The problem at this site on the recombinase was how to cover an uneven, largely greasy surface without stranding the polar groups mixed into it. Methionines, tryptophans and other nonpolar side chains lay across helices, strands and loops, alongside charged residues and backbone groups that could take hydrogen bonds. All structures and binding changes described here came from computation, not from lab measurements.

Target sequence: MNAIDEFKQRYEAVVMSHEFIIPPTDDGWFGFVSGMTDIREGSNDTLKVVVTVSQGNGKWGMARLWRSWMKITADYMASNGAKMPLMTREDCSWYGSRPFNEKDAHELFTAQWLGVDENGNRLSWKKSEGENVADKGQRFIAMMRHQDWCIEKGIALPKPRNSELHELEQSQNM

Starting minibinder, 73 residues: SEIKELIRLLRSGELSQEEAKKVVKKLKKAFKKLAKENPENPEEIASQFIRVAVPFLFGRDNVIEAMAFLSDI

A model of the two together, with the target as the first chain:
């Protein structure tokens, strides 16, 4: 069994995982209790609960989730022999290659799904990456297209319930 | 510039796959010329070429095939 097949099996187990962000308020606590009750009633298994301290608002923005997807995607690409061609420093000839990595996946698949402009520049996922930030709709569509591509390849991608992507998916059913 | 014009052609949506391959070959040569003019960043320039070219080869769903083609030319 290769690493991709092992990942797919683990992904199915992780997809059954649930995550709650519990603000320090009564409403936050009651929301967790309600959600946990639903999980308990829908499960015949012993449940494990892990509690950690959350940072910031605790929600996975699309850019953060995208980066985690790029790690998984890059591992898949590299295990299938993908390599980045190189140029020599001496005469700038195309020569040699190096293994595909996470930064390559980010750049390549961002360009693939968000596109490039007339100057070869791609849109950014957030302001810290660049000034020309893709709007929320563009980012949503790009992530859905990447998910579809990964499904076709058998690559399992996590989609936490407390993510902006998950919320946008739910609103599209309205 | 030559790179801008070649990108404009690719973005037109008017090219067959064979025509797009020919434009990408010209684009590769143009990026080599760009690297000679900016020799301190050849790896970044190679990366720019790849991410500009891949979306226009073999449809957007065939990234692995596009990477293989770019490695062969």
């Amino acid at each position: 069994m290769n690493a991709i097949d092992e990942f797919k099996q683990r992904y199915e187990a992780v997809v059954m995982s649930h995550e709650f962000i519990i603000p320090p308020t009564d409403d936050g606590w009651f929301g967790f209790v309600s959600g946990m009750t639903d999980i308990r009633e829908g499960s015949n298994d012993t449940l494990k609960v892990v509690v950690t301290v959350s940072q910031g608002n605790g929600k996975w923005g699309m850019a953060r989730l995208w980066r985690s997807w790029m790690k998984i995607t890059a591992d898949y690409m590299a295990s299938n022999g993908a390599k980045m061609p190189l140029m020599t420093r001496e005469d700038c000839s195309w020569y040699g290659s190096r293994p595909f990595n996470e930064k390559d996946a980010h750049e390549l698949f961002t360009a693939q799904w968000l596109g490039v402009d007339e100057n070869g520049n791609r849109l950014s996922w957030k302001k810290s990456e660049g000034e020309n930030v893709a709007d929320k709709g563009q980012r949503f569509i790009a992530m859905m297209r990447h998910q579809d591509w990964c499904i076709e390849k058998g690559i399992a991608l996590p989609k936490p319930r407390n993510s902006e992507l998950h919320e946008l998916e739910q609103s599209q059913n309205m | 510039s030559e790179i801008k014009e070649l990108i404009r052609l690719l973005r037109s949506g008017e090219l067959s796959q064979e025509e797009a391959k020919k434009v990408v070959k010209k684009l590769k040569k143009a990026f080599k010329k760009l690297a000679k003019e900016n020799p301190e960043n050849p790896e970044e320039i190679a990366s720019q070429f790849i991410r500009v070219a891949v979306p226009f080869l073999f449809g957007r769903d065939n990234v692995i095939e596009a990477m293989a083609f770019l490695s062969d030319i």

The binder began with its second helix against the target's Met87, Cys92 and Trp94, and its third helix reaching across to target Met84, Pro85 and Leu108. The following loop met target Gln112 and Trp149, while the fourth helix lay near target Met77 and Phe100. Each variant was built on the best design up to that point, called the current lead.

E43R with V54A underperformed the starting design in silico by a wide margin. In the binder's third helix, Glu43 had formed a salt bridge with target Arg98, and Val54 had rested on target Leu108. The variant could not be placed reliably on the target. Arginine would face a like charge and alanine would cover less of the leucine, so either mutation could have been responsible.

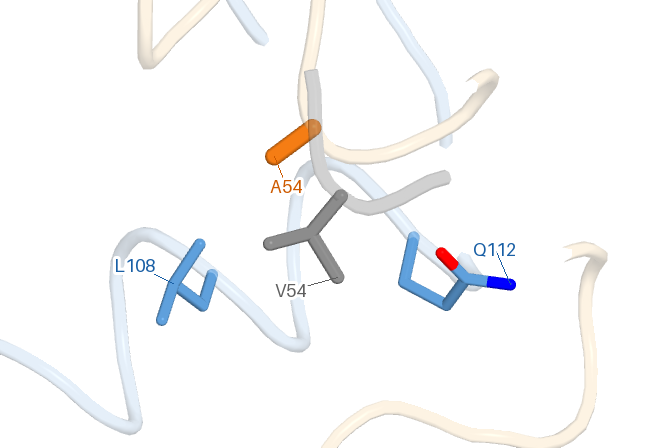
V54A beside target Leu108 and Gln112, with the old side chain in gray, the new one in orange and target residues in blue. Throughout, dashed lines are the polar contacts of just the one model drawn; the text follows the consensus of the predictions, so the two can differ.

K32Q plus D61W also underperformed in silico, though less severely. Lys32, in the binder's second helix, had touched target Met87 and Cys92; glutamine hydrogen-bonded to the Cys92 backbone and leaned on target Trp94. In the binder's loop, Asp61 had made a backbone hydrogen bond to target Trp149, whereas Trp61 found no lasting partner. The first helix also lost contacts with target Val116 and Glu118. The bulky tryptophan may have unsettled the loop, but its effect was not isolated.

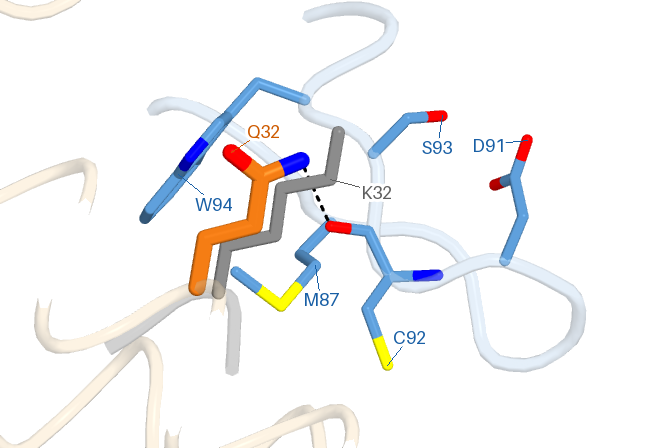
K32Q among target Met87, Cys92 and Trp94.

Combining A35K and F49Y gave a variant that badly underperformed in silico. Binder Ala35 had sat against target Met87 and Cys92, and binder Phe49 against target Trp94. No dependable binding arrangement emerged. A long charged side chain or an added hydroxyl could each be hard to accommodate at such close nonpolar contacts.

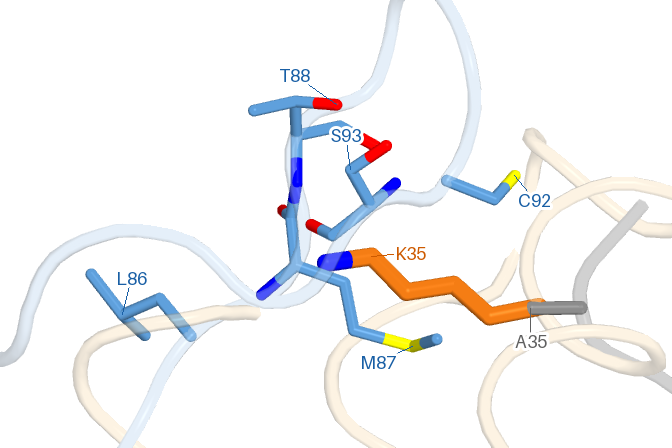
A35K near target Met87 and Cys92, with the variant laid onto the earlier design's pose.

R8A and V54D together fell far short of the current lead in silico. Arg8, in the binder's first helix, had only grazed target Glu118, while Val54 had covered target Leu108. The modelled placement was again uncertain. Burying a carboxylate against leucine is costly, and both variants that gave up Val54 had fared poorly, although each carried a second mutation.

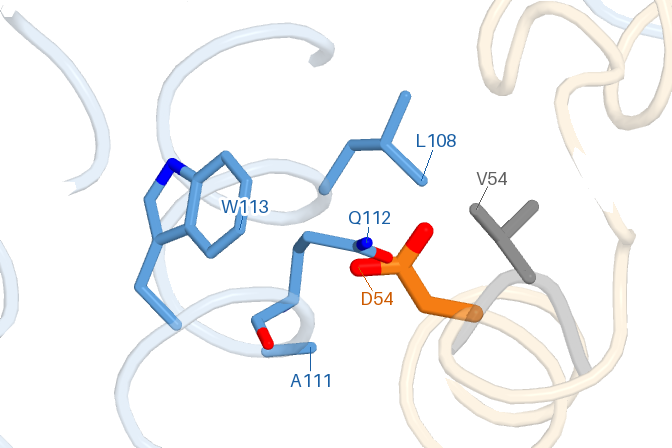
V54D next to target Leu108 and Ala111, with the variant laid onto the earlier design's pose.

K32Q, this time with P39E, outperformed the starting design in silico and became the current lead. Binder Gln32 kept the lysine's contacts with target Met87 and Cys92, reached target Trp94 and hydrogen-bonded to the Cys92 backbone. Pro39, in a binder loop, had brushed target Arg89; glutamate there made no persistent contact. A neutral amide seemed well suited to this mix of nonpolar side chains and exposed backbone, but P39E could also have contributed.

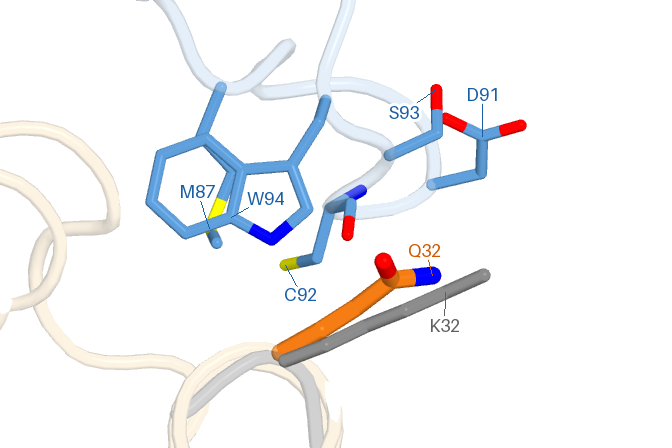
K32Q with target Met87, Cys92 and Trp94.

Adding I50V and R51Q produced a variant that outperformed the current lead in silico, and both third-helix mutations were kept. Binder Val50 touched target Met84 and Pro85 just as isoleucine had. Gln51 stayed against target Glu107 and Ala111, giving up arginine's salt bridge to Glu107 but also its proximity to the positive target Arg122. Relief of that repulsion was one possible explanation, and a better fit of the smaller valine another. Meanwhile, binder Gln32 moved its hydrogen bond to the backbone of target Trp94.

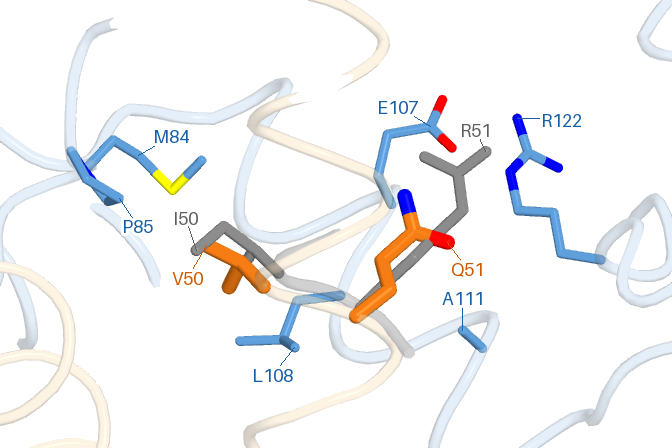
R51Q and I50V near target Met84, Pro85, Glu107, Ala111 and Arg122.

V63P on its own roughly matched the current lead in silico and was not adopted. Early in the binder's fourth helix, valine had touched target Phe109 and Trp149; proline touched target Met77 and Trp149. The backbone hydrogen bond to Trp149 passed from binder Arg60 to Asp61. Proline is often tolerated at the start of a helix, and here it appeared to trade one set of contacts for a comparable one.

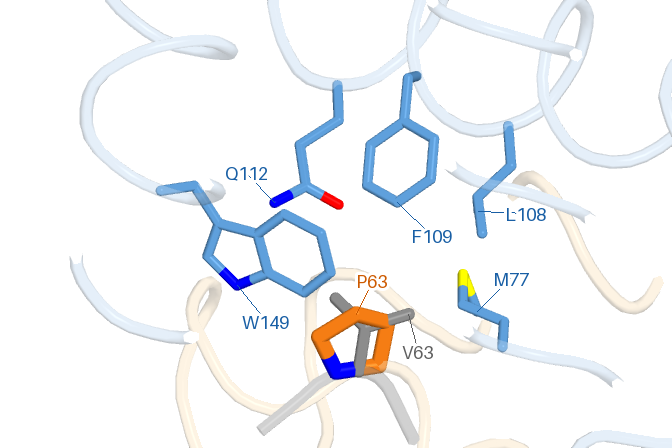
V63P among target Met77, Phe109 and Trp149.

D61E likewise made no real difference in silico, so aspartate stayed. Both versions of this binder loop residue made a backbone hydrogen bond to target Lys153. Glutamate no longer sat close to the like charge of target Glu152, but that brought no evident benefit, perhaps because the useful contact came from the main chain.

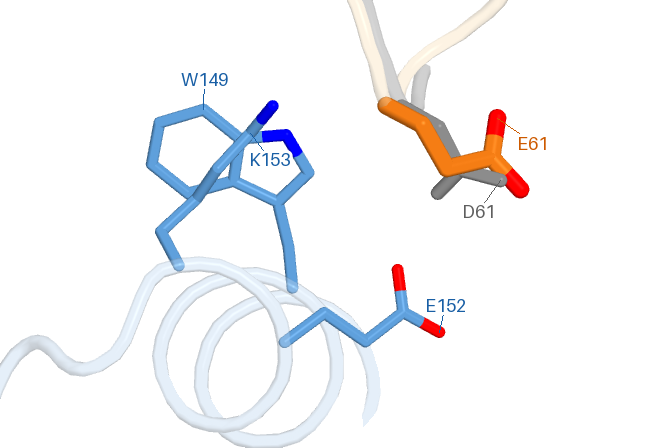
D61E beside target Glu152 and Lys153.

The pair F31E and V50S underperformed heavily in silico. Phe31, in the binder's second helix, had only skimmed target Met87 and Trp94, while Val50 had lain on target Met84 and Pro85. The variant had no well-defined position on the target. Serine would cover that nonpolar strand poorly, and replacing phenylalanine with a charge might have disturbed the binder's own packing.

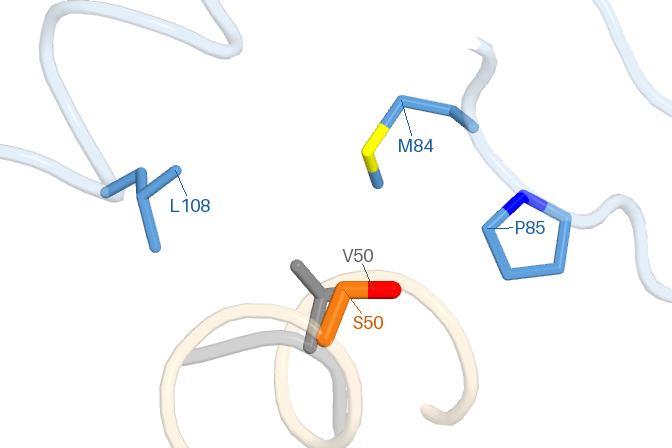
V50S near target Met84 and Pro85, with the variant laid onto the earlier design's pose.

With F31Q and P42Q, the design trailed far behind the current lead in silico. Binder Pro42 had nestled against target Met87, Thr88 and Arg89 at the start of the third helix, and Phe31 again gave way to a polar residue. The complex was too uncertain to assign new contacts. Loss of either the compact proline or the aromatic ring could have accounted for this.

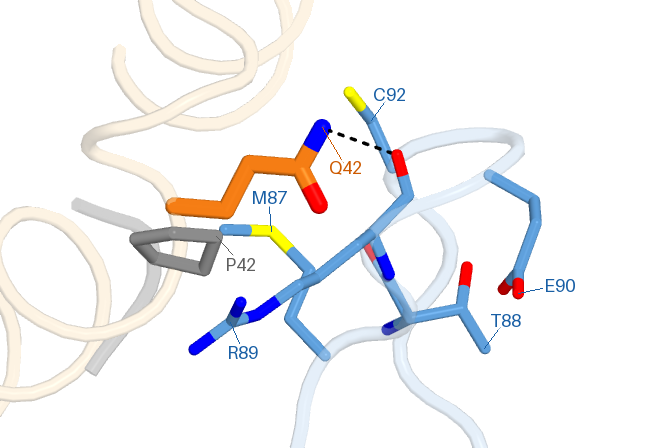
P42Q alongside target Met87, Thr88 and Arg89.

K28N paired with E43S sharply underperformed in silico. Lys28, in the binder's second helix, had lain along target Trp94 and made a backbone hydrogen bond to it, while binder Glu43 had paired with target Arg98. No trustworthy placement was found. Asparagine offers less aliphatic surface to an indole ring and serine cannot form a salt bridge, so both were plausible causes.

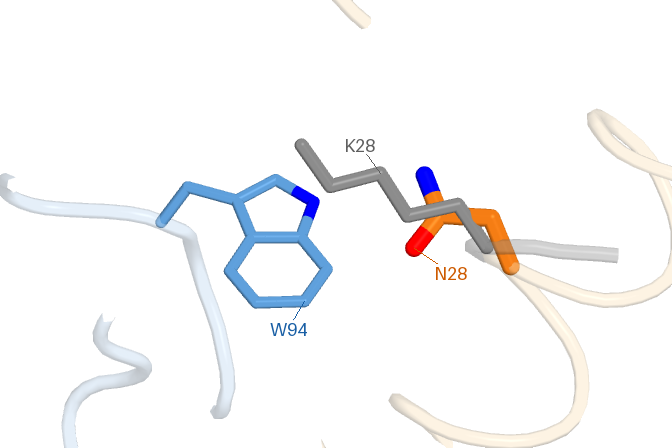
K28N next to target Trp94.

K28E with M67F was another variant that greatly underperformed in silico. Binder Glu28 retained the lysine's contacts with target Trp94, although Gln32 lost its hydrogen bond to that residue's backbone. In the fourth helix, Met67 had touched target Met84 and Phe100; phenylalanine reached target Met77, Ala82, Phe100 and Leu108. These contacts did not readily explain so large a drop, though crowding by the ring and the charge reversal were both candidates.

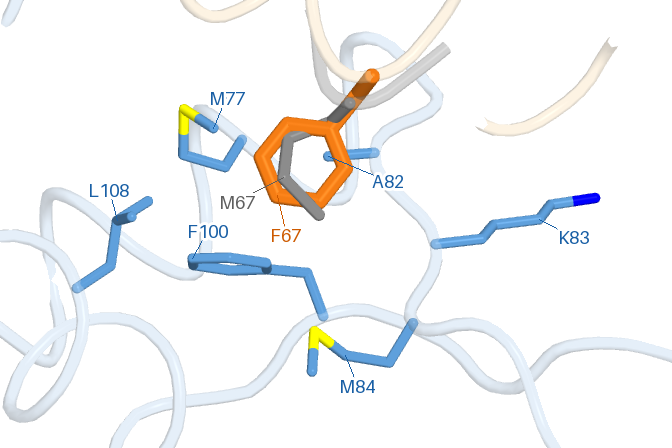
M67F among target Met77, Ala82, Met84, Phe100 and Leu108.

M67L alone outperformed the current lead in silico and replaced it. Leucine kept the contact with target Phe100 but dropped the one with target Met84, and binder Ser71 lost a hydrogen bond to the backbone of target Lys83. The gain therefore did not come from any evident new contact. Leucine favors helices and is less flexible than methionine, so it may simply have suited the space better.

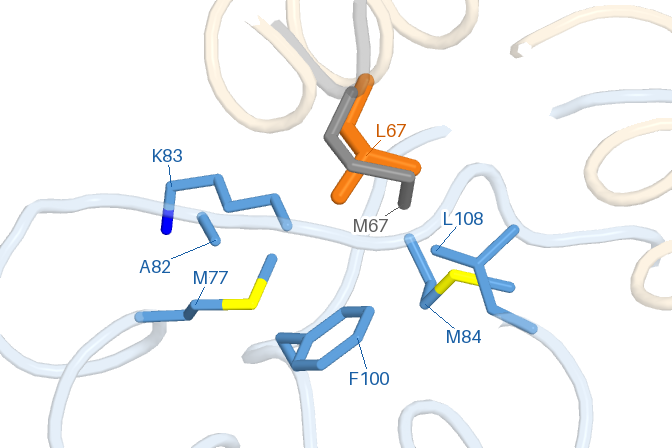
M67L near target Met84 and Phe100.

The single mutation A46F underperformed drastically in silico. Ala46, in the binder's third helix, had touched target Trp94, and phenylalanine added target Met87. However, binder Lys28 and Gln32 both lost their hydrogen bonds to Trp94, and binder Pro42 lost touch with target Arg89. New contacts farther away did not compensate. The ring probably wedged the binder away from this target loop.

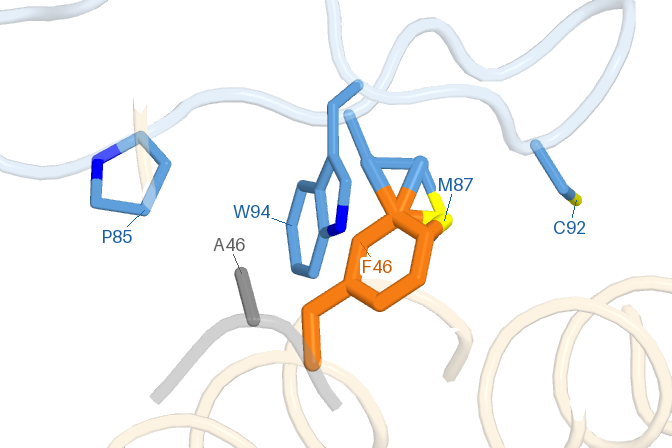
A46F beside target Met87 and Trp94.

V63P, now accompanied by S71N, outperformed the current lead in silico, and both mutations were carried forward. Binder Pro63 added target Phe109 to valine's contacts with target Met77 and Trp149, and the preceding loop rearranged its backbone hydrogen bonds. Farther along the fourth helix, Asn71 kept serine's contact with target Pro85 and restored the hydrogen bond to the backbone of target Lys83. Since V63P had been neutral before, asparagine was the likelier contributor, although that comparison predated M67L.

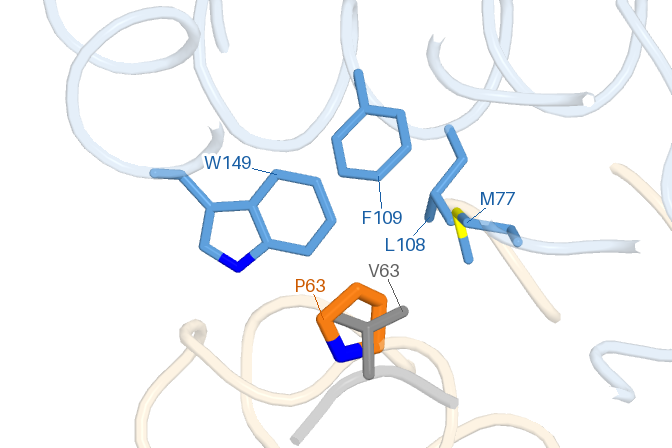
V63P with target Met77, Phe109 and Trp149.

Q32R plus F49L performed about level with the current lead in silico, and neither was retained. Binder Arg32 exchanged glutamine's contact with target Trp94 for one with target Ser93, formed a salt bridge to target Asp91 and hydrogen-bonded to the backbone of target Cys92. Binder Leu49 rested on Trp94 as phenylalanine had. Exposed salt bridges often yield little because water competes for both charges, though the two mutations might also have offset each other.

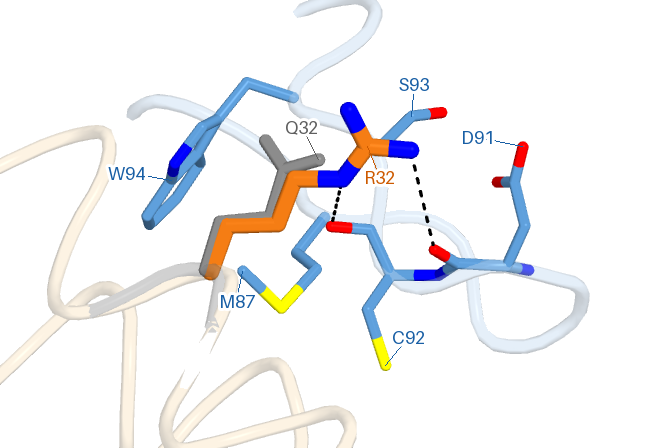
Q32R near target Asp91, Cys92, Ser93 and Trp94.

F31Y and L67E left the design underperforming by a large margin in silico. Binder Tyr31 stayed at the fringe of target Met87 and Trp94, much like phenylalanine. Binder Glu67 abandoned leucine's contact with target Phe100 and formed a salt bridge with target Lys153. That ion pair was probably a poor exchange for a nonpolar contact, although every variant altering Phe31 had also done badly.

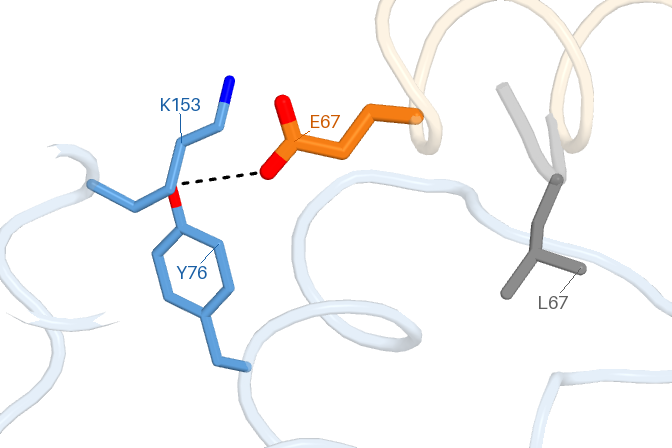
L67E near target Tyr76 and Lys153, with the old binder laid onto the new pose.

F69Y together with N71S underperformed in silico. Binder position 69 had no consistent target contact with either ring. Ser71 lost asparagine's hydrogen bond to the backbone of target Lys83 and only lightly touched target Pro85, while polar contacts gained by binder Gln32 and Glu43 did not make up the difference. This supported a role for Asn71, though an effect of the tyrosine could not be excluded.

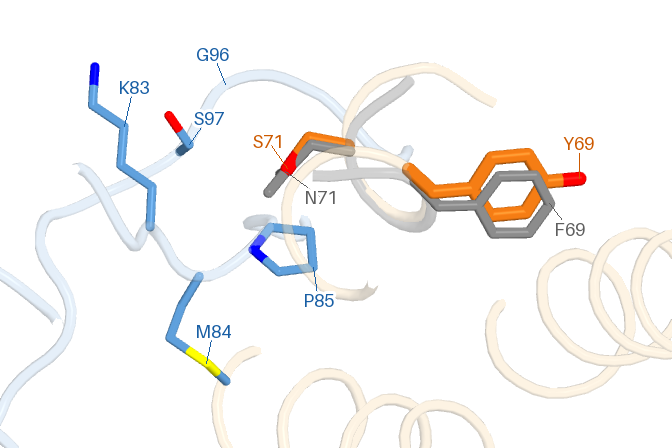
N71S and F69Y, shown with target Lys83, Pro85 and Ser97.

The best design overall carried K32Q, P39E, I50V, R51Q, V63P, M67L and S71N. It far outperformed the starting design in silico, and its interface was predicted with confidence.

Final sequence: SEIKELIRLLRSGELSQEEAKKVVKKLKKAFQKLAKENEENPEEIASQFVQVAVPFLFGRDNPIEALAFLNDI

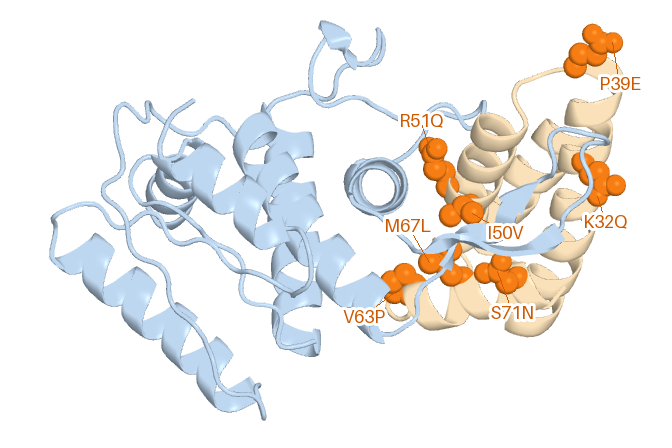
The whole final complex, with the target in pale blue, the binder in pale orange and side chains that differ from the start as orange spheres.

For this target, the predictions favored close nonpolar coverage with modestly sized side chains. Against the target's Met87, Cys92 and Trp94, that meant small residues at binder positions 35 and 46, proline at 42, a hydrophobe at 49 and the aliphatic stem of Lys28. Across the middle, it meant valines at binder 50 and 54 over target Met84, Pro85 and Leu108, with leucine at 67 on target Phe100. Either valine or proline served at binder 63, beside target Trp149.

The preferred polar groups were neutral amides: binder Gln32 by the target's Trp94 loop, Gln51 between target Glu107 and Arg122, and Asn71 reaching the backbone of target Lys83. The loop at binder 60 and 61 contributed largely through backbone hydrogen bonds.

The clearest thing to avoid was a bulky ring at binder 46. Less certainly, because they came in pairs, the predictions disfavored polar or charged replacements at 35, 50, 54 and 67, large aromatics at 61 and 67, and losing Lys28, Phe31 or Glu43. Extra contacts or a new salt bridge were not enough by themselves to improve predicted binding.